The target is a ubiquitin-like domain-containing protein from Nitrososphaerota, and the sequence used here may be a single domain of it.

Target: MEVIEIIPLIGPARRVRVEVGPDERVGQLIDRVSREIGVSGAFFRLVGKGKVIDEAAGVGEVVREVGKTFYFYPEVMGG

The binder is an antibody Fv, numbered sequentially along its heavy and light chains.

Starting design: VH: EVQLLESGGDLIQPGGSLRLSCAASGVNIEDNFFSWVRQAPGKGLEWVSIIMIGDDKFYADSVKGRFTISRDNSKNTLYLQMHSLRAEDTAVYYCARLGTFMSMDVWGKGTTVTVSS VL: DIVMTQSPSFLSASVGDRVTITCRASQGNSLRFAWYQQKPGKAPKLLIQAVTILQSGVPSRFSGSGSGTEFTLTISSLQPEDFATYYCQQDYVFRFTFGQGTKVEIK

Here is the predicted structure of the unmutated complex.
Amino acid sequence: MEVIEIIPLIGPARRVRVEVGPDERVGQLIDRVSREIGVSGAFFRLVGKGKVIDEAAGVGEVVREVGKTFYFYPEVMGG
Amino acid sequence: EVQLLESGGDLIQPGGSLRLSCAASGVNIEDNFFSWVRQAPGKGLEWVSIIMIGDDKFYADSVKGRFTISRDNSKNTLYLQMHSLRAEDTAVYYCARLGTFMSMDVWGKGTTVTVSS
Amino acid sequence: DIVMTQSPSFLSASVGDRVTITCRASQGNSLRFAWYQQKPGKAPKLLIQAVTILQSGVPSRFSGSGSGTEFTLTISSLQPEDFATYYCQQDYVFRFTFGQGTKVEIK
Repeated sequence: MEVIEIIPLIGPARRVRVEVGPDERVGQLIDRVSREIGVSGAFFRLVGKGKVIDEAAGVGEVVREVGKTFYFYPEVMGG
Repeated sequence: EVQLLESGGDLIQPGGSLRLSCAASGVNIEDNFFSWVRQAPGKGLEWVSIIMIGDDKFYADSVKGRFTISRDNSKNTLYLQMHSLRAEDTAVYYCARLGTFMSMDVWGKGTTVTVSS
Repeated sequence: DIVMTQSPSFLSASVGDRVTITCRASQGNSLRFAWYQQKPGKAPKLLIQAVTILQSGVPSRFSGSGSGTEFTLTISSLQPEDFATYYCQQDYVFRFTFGQGTKVEIK
């Protein structure tokens, strides 16, 4: 069980602290945190250490590789 | 109202060092994203560096290894420490706050750095 | 790094004209995109964020559009106060690049 920090890049500046499960994938994390912060219907990517994190990756492995601070990076949809 | 004021620009010889300051008011520096952007005389805007709320730091390739962005939360002040200055570093240096969508929504007035023999 | 190329670099137009400035990205999709206005001797000012969203206080004659590698700033009816240099800016995972600028003069 790990606690990570997610900083959404939309809305007011804030730090969201999240407990992550031992078998959780990045895609599952994105989905549940998006619901928790009320941004359903938006498409986000997880970014850490200047890299877009693969949604299929295990959160535990990602934390070991890039640390515990992440950004919710909104995807820009053109007109 | 958020306001940013840069200082520390000077005339300096190549190879010298200089530290720029950006004093913030109306906002806590530790809770916001900040960037340095420079503009050489008669030229366009060039991004220099960013510091993230998570304390990650990123630099343009042209300054990496020579410049360091930092902040002092107790003074509500952003810094740019510059070493090994070159003539190409001559510019007006702006600090900017990044708001929603990481757009630079507040800018300071700039401080001028001149690197000349 | 993504290179942003603006066209035209210089533009002269009359009050009331429709003006279009284009930015092209050298690669793929920029994650975020903005337009800035800069008047002589002043700091830049944010006009448009997220491709299309006008900043508060920006006149409705300004609009942004685009996707992929091509982005456009349009001024529907040029006014005397619109004399300025315009810069596009993109970001991809916290690395920023600006276009080289478009100087707009009003005849």

The site spans several strands of the target and their adjoining loops. At the start, the heavy chain covers target I7, L9, I10, R15, Y71 and P74, while the light chain gathers around target V47, Y73 and V76. All structures and changes in binding described here are predictions, not measurements. Each mutant is made from, and ranked against, the best design so far, called the template.

## Mutant 1

Heavy D55G removes an aspartate that grazes target Y71, and heavy F58V replaces a ring resting on target G50. The mutant ranks level with the template, which stays. Heavy V58 loses its hold on the target, while heavy F33 gains target I7 and heavy T100 gains target G11. The lost contact may be minor, or offset by these gains.

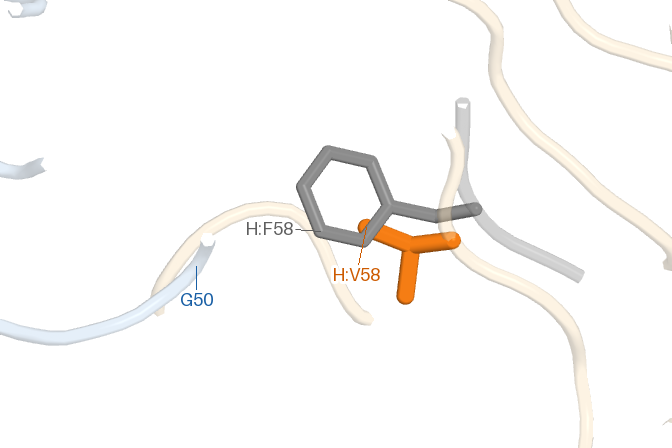
Heavy F58V beside target G50, with the old side chain gray, the new one orange and target residues blue. These views use one predicted model apiece and draw its polar contacts as dashes; the text counts only contacts that most of the models share.

## Mutant 2

Heavy M52L, heavy T100S and light V93I are all conservative. The methionine lies against target Y71, the threonine brushes target G11, and the valine meets target V47 and G50. Together they rank higher and become the template.

Heavy L52 keeps its partner, and heavy S100 hydrogen bonds to the backbone of target G11. Light I93 adds target V52 and Y73, bonding to the latter through its own backbone. Heavy F101 also pairs backbones with target L9, although hydrogen bonds to target R15 and Y71 are lost. A closer loop fit and fuller hydrophobic packing probably help, but no single substitution can take the credit.

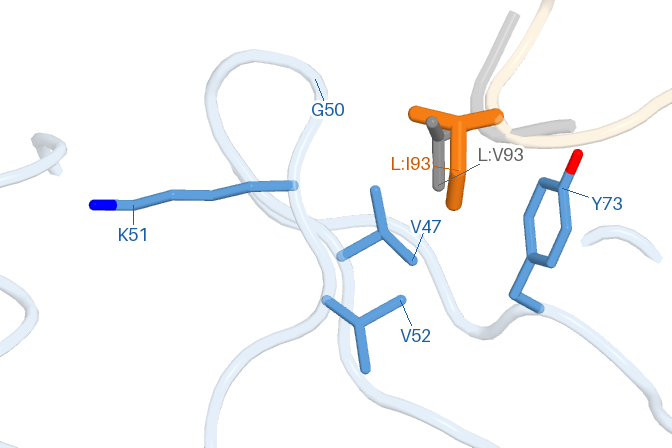
Light V93I among target V47, G50, K51, V52 and Y73.

## Mutant 3

Heavy G99Q adds a side chain where there is no lasting contact, and light S30D replaces a serine that skims target V76. The pair ranks higher and is carried forward. Heavy Q99 hydrogen bonds to the backbone of target A13, while light D30 sits near the like charge of target E75. The new bond is a plausible benefit, though either substitution could contribute.

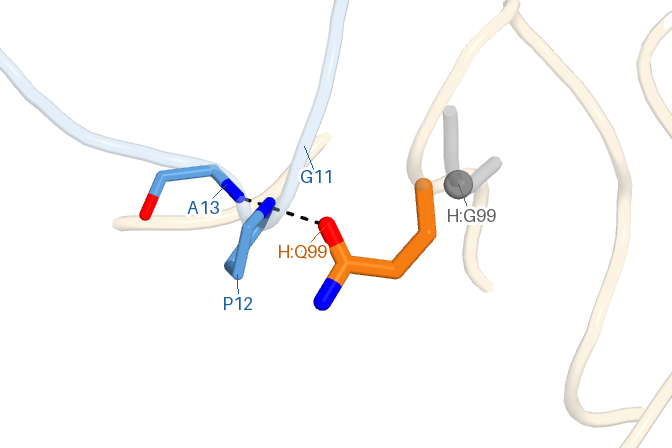
Heavy G99Q beside target G11, P12 and A13.

## Mutant 4

This mutant combines heavy D56S, light N29L and light Y92R. The asparagine shares a backbone hydrogen bond with target V76. The aspartate only brushes target K49 and Y71, as the tyrosine does target R45, Y73 and E75. It ranks far lower and is dropped. Light L29 disengages, and heavy G54 and Q99 lose their bonds to target Y71 and A13. These losses may outweigh a new bond from heavy I53 to target Y71.

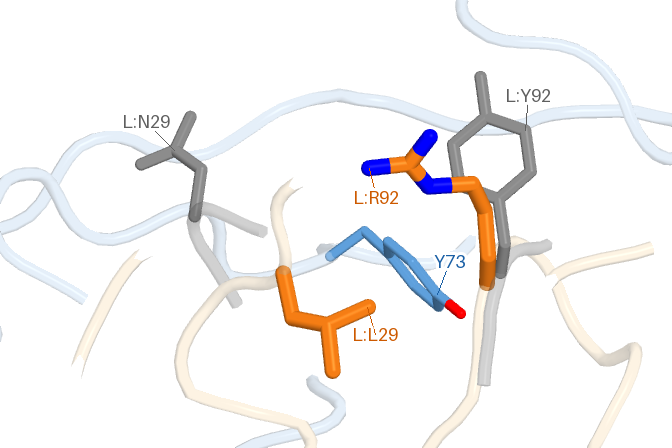
Light N29L and Y92R with target Y73, the old binder laid onto the new pose.

## Mutant 5

Heavy D56R reverses a charge on the fringe of target K49 and Y71, and heavy S100L replaces the serine bonded to target G11. The result ranks far lower, so the template stands. The binder cannot be placed reliably on the target, leaving no contacts to explain the fall.

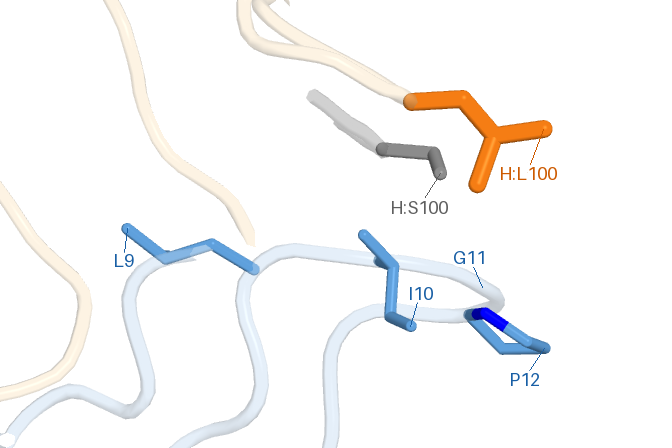
Heavy S100L beside target L9, I10, G11 and P12.

## Mutant 6

Heavy F58G removes the ring on target G50, and light R32G removes an arginine hydrogen bonded to target Y73 and the backbone of target P74. Light Y92F alters a residue grazing target R45, Y73 and E75. The ranking hardly moves, and the template is kept. Both glycines give up most or all contact, but heavy F101 and light D30 engage target V76 and heavy M102 reaches target Y73, perhaps balancing the losses.

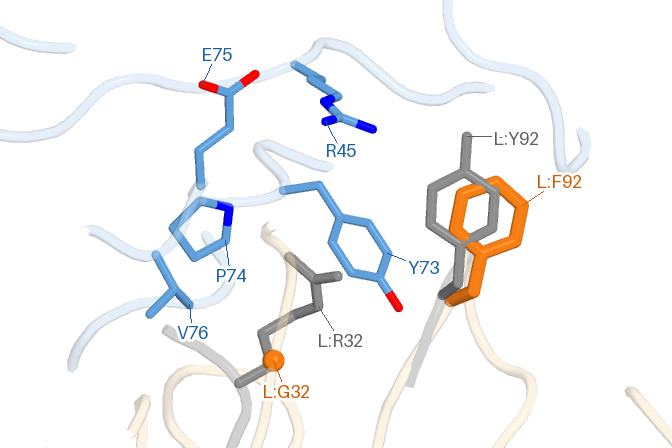
Light R32G and Y92F with target R45 and Y73 through V76.

## Mutant 7

Heavy I53V shortens a side chain on target I7, light L31R replaces a leucine on target V76, and light R32W replaces the arginine bonded to target Y73 and P74. This combination ranks lower and is set aside. Light W32 keeps the bond to target P74 but not to Y73, light R31 only skims target V76, and heavy Q99 and light F94 lose hydrogen bonds. New heavy-chain bonds to target R15 and Y71 apparently do not compensate.

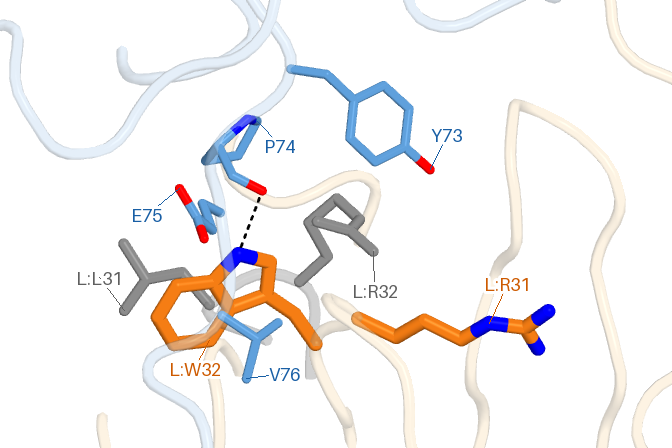
Light R32W and L31R beside target Y73, P74, E75 and V76.

## Mutant 8

Light R32G now comes alone, removing the arginine that lies against and bonds to target Y73 and P74. It ranks higher and becomes the template.

The glycine merely brushes target V76, but other residues settle in. Heavy F101 meets target V76, light D30 pairs backbones with it, and the backbone of light N29 bonds to target R45. Freed space or added flexibility probably lets the loop fit better. The same substitution brings no net gain in mutant 6, suggesting that its companions there carry a cost.

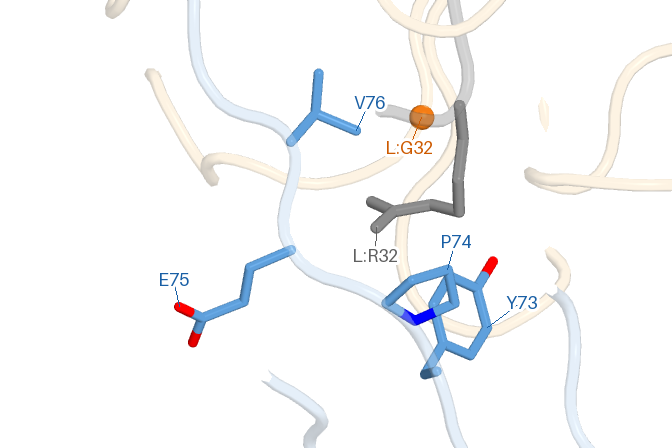
Light R32G beside target Y73, P74, E75 and V76.

## Mutant 9

Heavy D55G, at the edge of target Y71, is paired with light I93L, which reshapes the side chain covering target V47, G50, V52 and Y73. The mutant ranks about the same and is not adopted. Leucine keeps all those partners except target G50, and retains the backbone bond to target Y73. This largely hydrophobic patch seems to accept either isomer.

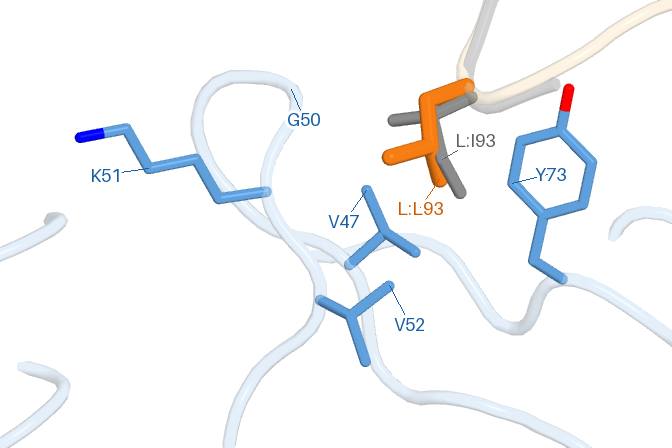
Light I93L among target V47, G50, K51, V52 and Y73.

## Mutant 10

Heavy F58L changes the contact with target G50, and light V51Y the contact with target V76. Heavy S100F replaces the serine that sits against target I10 and bonds to G11. The three rank far lower and are discarded. Heavy F100 touches both loop residues without the hydrogen bond, heavy L58 loses contact, and light Y51 stays on target V76. Losing the serine is a plausible cause, though light I93 also loses its bond to target Y73.

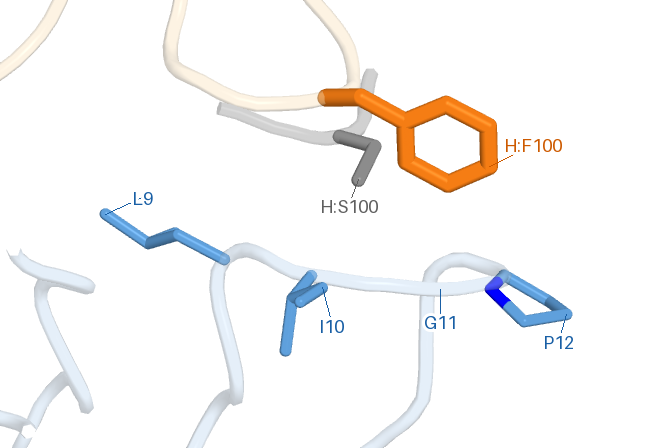
Heavy S100F beside target L9, I10, G11 and P12.

## Mutant 11

Light L31S shrinks a leucine nestled against target R45, Y73 and E75, and light D91Y replaces an aspartate hydrogen bonded to target Y73. Ranking far lower, the pair leaves the template unchanged. Light Y91 touches that tyrosine without bonding, while light S31 bonds to it but lacks the leucine's packing. A substitute hydrogen bond apparently cannot restore the original mix of polar and nonpolar contacts.

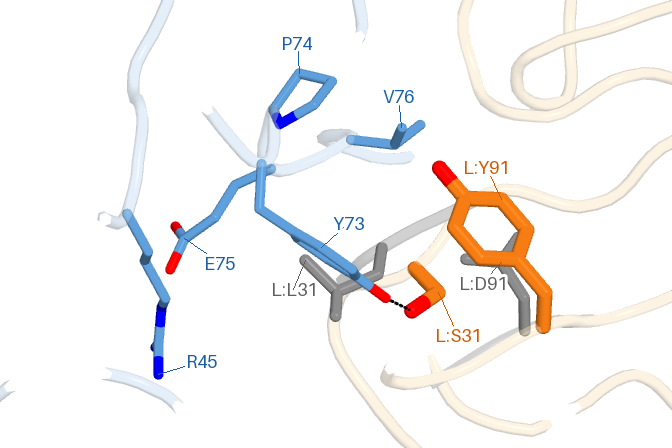
Light L31S and D91Y with target R45 and Y73 through V76.

## Mutant 12

Light D30S restores the starting serine where the aspartate pairs backbones with target V76. The reversion ranks lower, so aspartate stays. Light S30 makes no lasting contact, and the backbone bond passes to light L31. Across the interface, heavy E30 and D31 lose their polar contacts with target R15. Since the aspartate bonds through its backbone, its advantage is probably indirect, perhaps through loop shape.

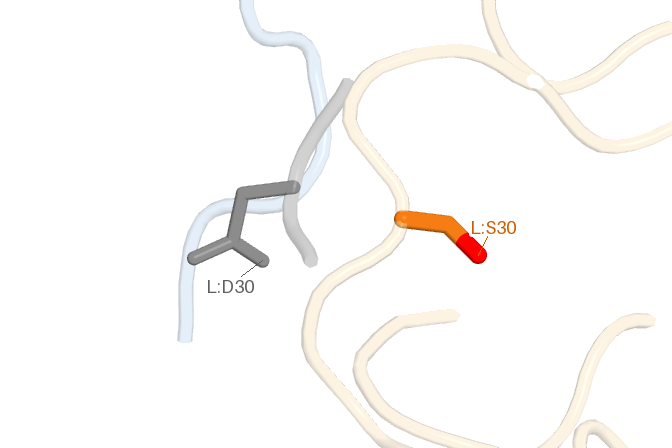
Light D30S, the old binder laid onto the new pose, with no target residue near enough to draw.

## Mutant 13

Heavy F33H puts a smaller, more polar ring where phenylalanine spans target I7, L9 and Y71. There is no real change in rank, and the template remains. Histidine keeps only target L9, but heavy I53 gains target A13 and a bond to R15, and heavy D56 trades its salt bridge with target K49 for a bond to Y71. These adjustments may offset the lost packing.

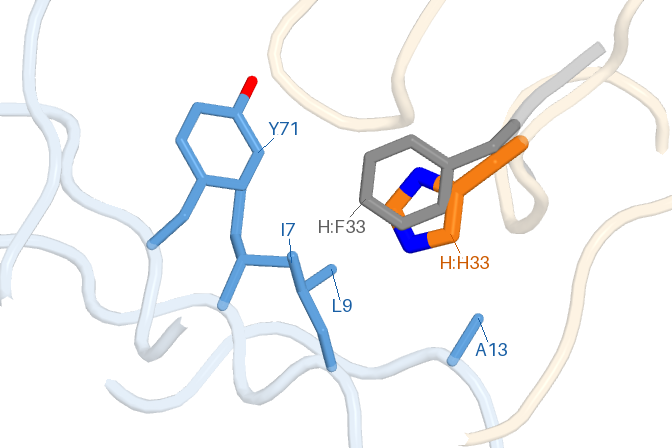
Heavy F33H with target I7, L9, A13 and Y71.

## Mutant 14

Light L31K replaces the leucine on target R45, Y73 and E75, and light G32M adds a side chain at the glycine skimming target V76. The mutant ranks alongside the template without replacing it. Light K31 hardly engages, and the loop's backbone bonds to target R45 and V76 disappear, but light M32 lies against target Y73 and P74. Methionine may take over the leucine's hydrophobic role.

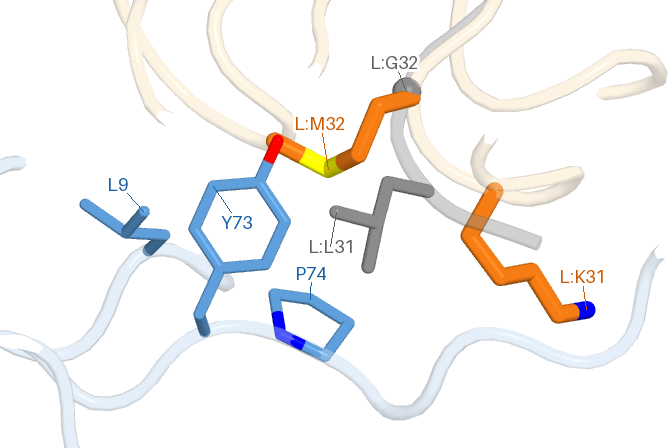
Light L31K and G32M with target L9, Y73 and P74, the old binder laid onto the new pose.

## Mutant 15

Heavy E30R, heavy F101G and light Y92V come together. The glutamate's backbone bonds to target R15, and the tyrosine grazes target R45, V52 and Y73. The phenylalanine pairs backbones with target L9 and touches target I10, P74 and V76. This mutant ranks far lower and is dropped.

Heavy R30 keeps its bond and light V92 reaches target V76, but heavy G101 loses contact and the binder shifts. The missing ring, which bridges two segments of the target, is a likely but unisolated cause.

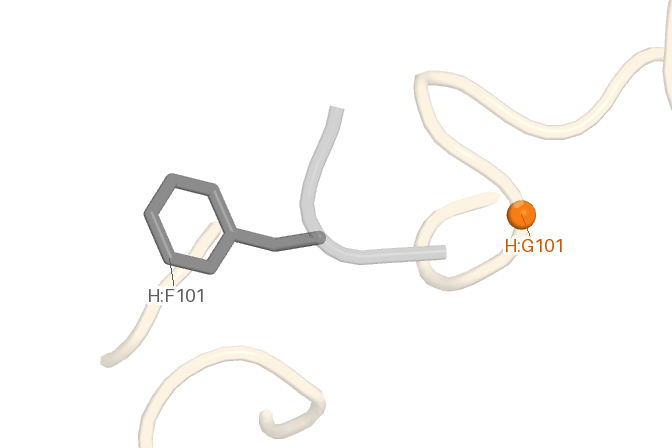
Heavy F101G, the old binder laid onto the new pose, with no target residue near enough to draw.

## Mutant 16

Heavy M102S shortens a side chain on target L9 and Y73, light A50L enlarges one on target V76, and light T52A changes one with no regular partner. The template stays, as the mutant ranks far lower. Heavy S102 loses contact, light L50 and A52 only brush the target's tail, and heavy S100 loses its bond to target G11. A hydrophobic gap, crowding by the leucine, or both could be responsible.

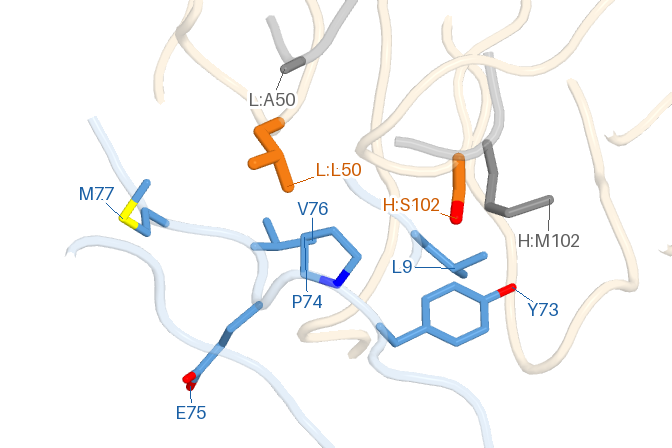
Light A50L and heavy M102S with target L9 and Y73 through M77.

## Mutant 17

Heavy S100L alone replaces the serine that rests on target I10 and bonds to the backbone of target G11. It ranks far lower and is not kept. Leucine touches both residues, but the hydrogen bond is gone, as are the contacts of heavy D56 with target K49 and light F94 with target V47. The target's loop backbone probably suits a small polar partner better than a bulky one. This substitution could account for much of the fall in mutant 5.

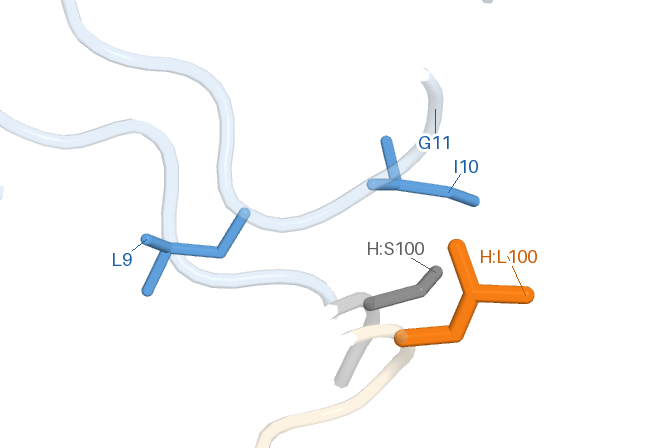
Heavy S100L beside target L9, I10 and G11.

## Mutant 18

Heavy G54R replaces a glycine whose backbone bonds to target Y71, heavy S100Y the serine at target I10 and G11, and light L31Y the leucine on target R45, Y73 and E75. The combination ranks far lower, and the template holds.

Heavy R54 forms a salt bridge with target E5 and touches T69, but approaches the positive target R15. Heavy Y100 lies on target G11 and P12 without the serine's bond, and light Y31 keeps only target Y73. The result fits a cost for bulk at heavy 100, though all three may contribute.

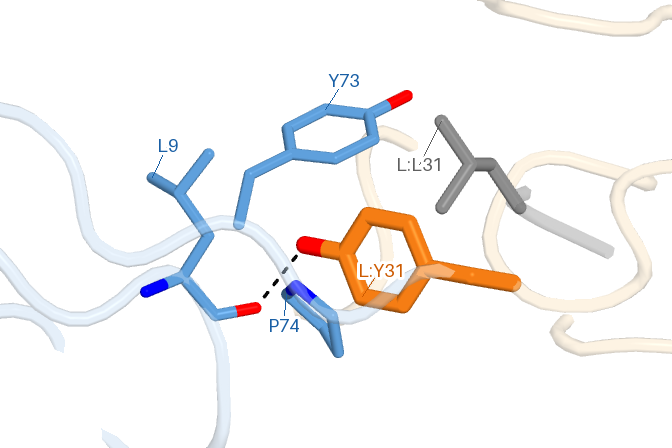
Light L31Y with target L9, Y73 and P74, the old binder laid onto the new pose.

## What this target wants

The best design is mutant 8, which ranks far higher than the start and has a confidently predicted interface. It carries heavy M52L, G99Q and T100S with light S30D, R32G and V93I.

Final design: VH: EVQLLESGGDLIQPGGSLRLSCAASGVNIEDNFFSWVRQAPGKGLEWVSIILIGDDKFYADSVKGRFTISRDNSKNTLYLQMHSLRAEDTAVYYCARLQSFMSMDVWGKGTTVTVSS VL: DIVMTQSPSFLSASVGDRVTITCRASQGNDLGFAWYQQKPGKAPKLLIQAVTILQSGVPSRFSGSGSGTEFTLTISSLQPEDFATYYCQQDYIFRFTFGQGTKVEIK

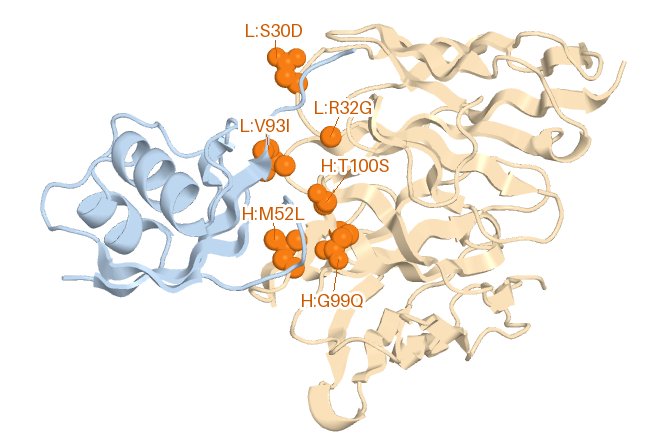
The final complex, with the target pale blue, the binder pale orange and side chains that differ from the start as orange spheres.

Along the target loop from L9 to A13, the predictions favor hydrogen bonds to the backbone, supplied by heavy Q99, a small polar serine at heavy 100, and the backbone of heavy F101. Beside these, they favor large hydrophobic side chains at heavy 101 and 102, linking target L9 and I10 to Y73, P74 and V76.

Around target Y73, the favored arrangement combines a hydrogen bond from light D91 with nonpolar cover from light L31, light F94, and isoleucine or leucine at light 93. Single substitutions support aspartate over serine at light 30 and glycine over arginine at light 32, although methionine there is tolerated alongside light K31. Heavy F33, L52 and G54 surround target Y71, with histidine acceptable at heavy 33. Heavy 55 and 58 appear less demanding.

The predictions argue most clearly against bulk at heavy 100. With less certainty, because the substitutions come in groups, they also disfavor stripping the side chains from heavy 101 or 102, or giving up light L31 and D91 together.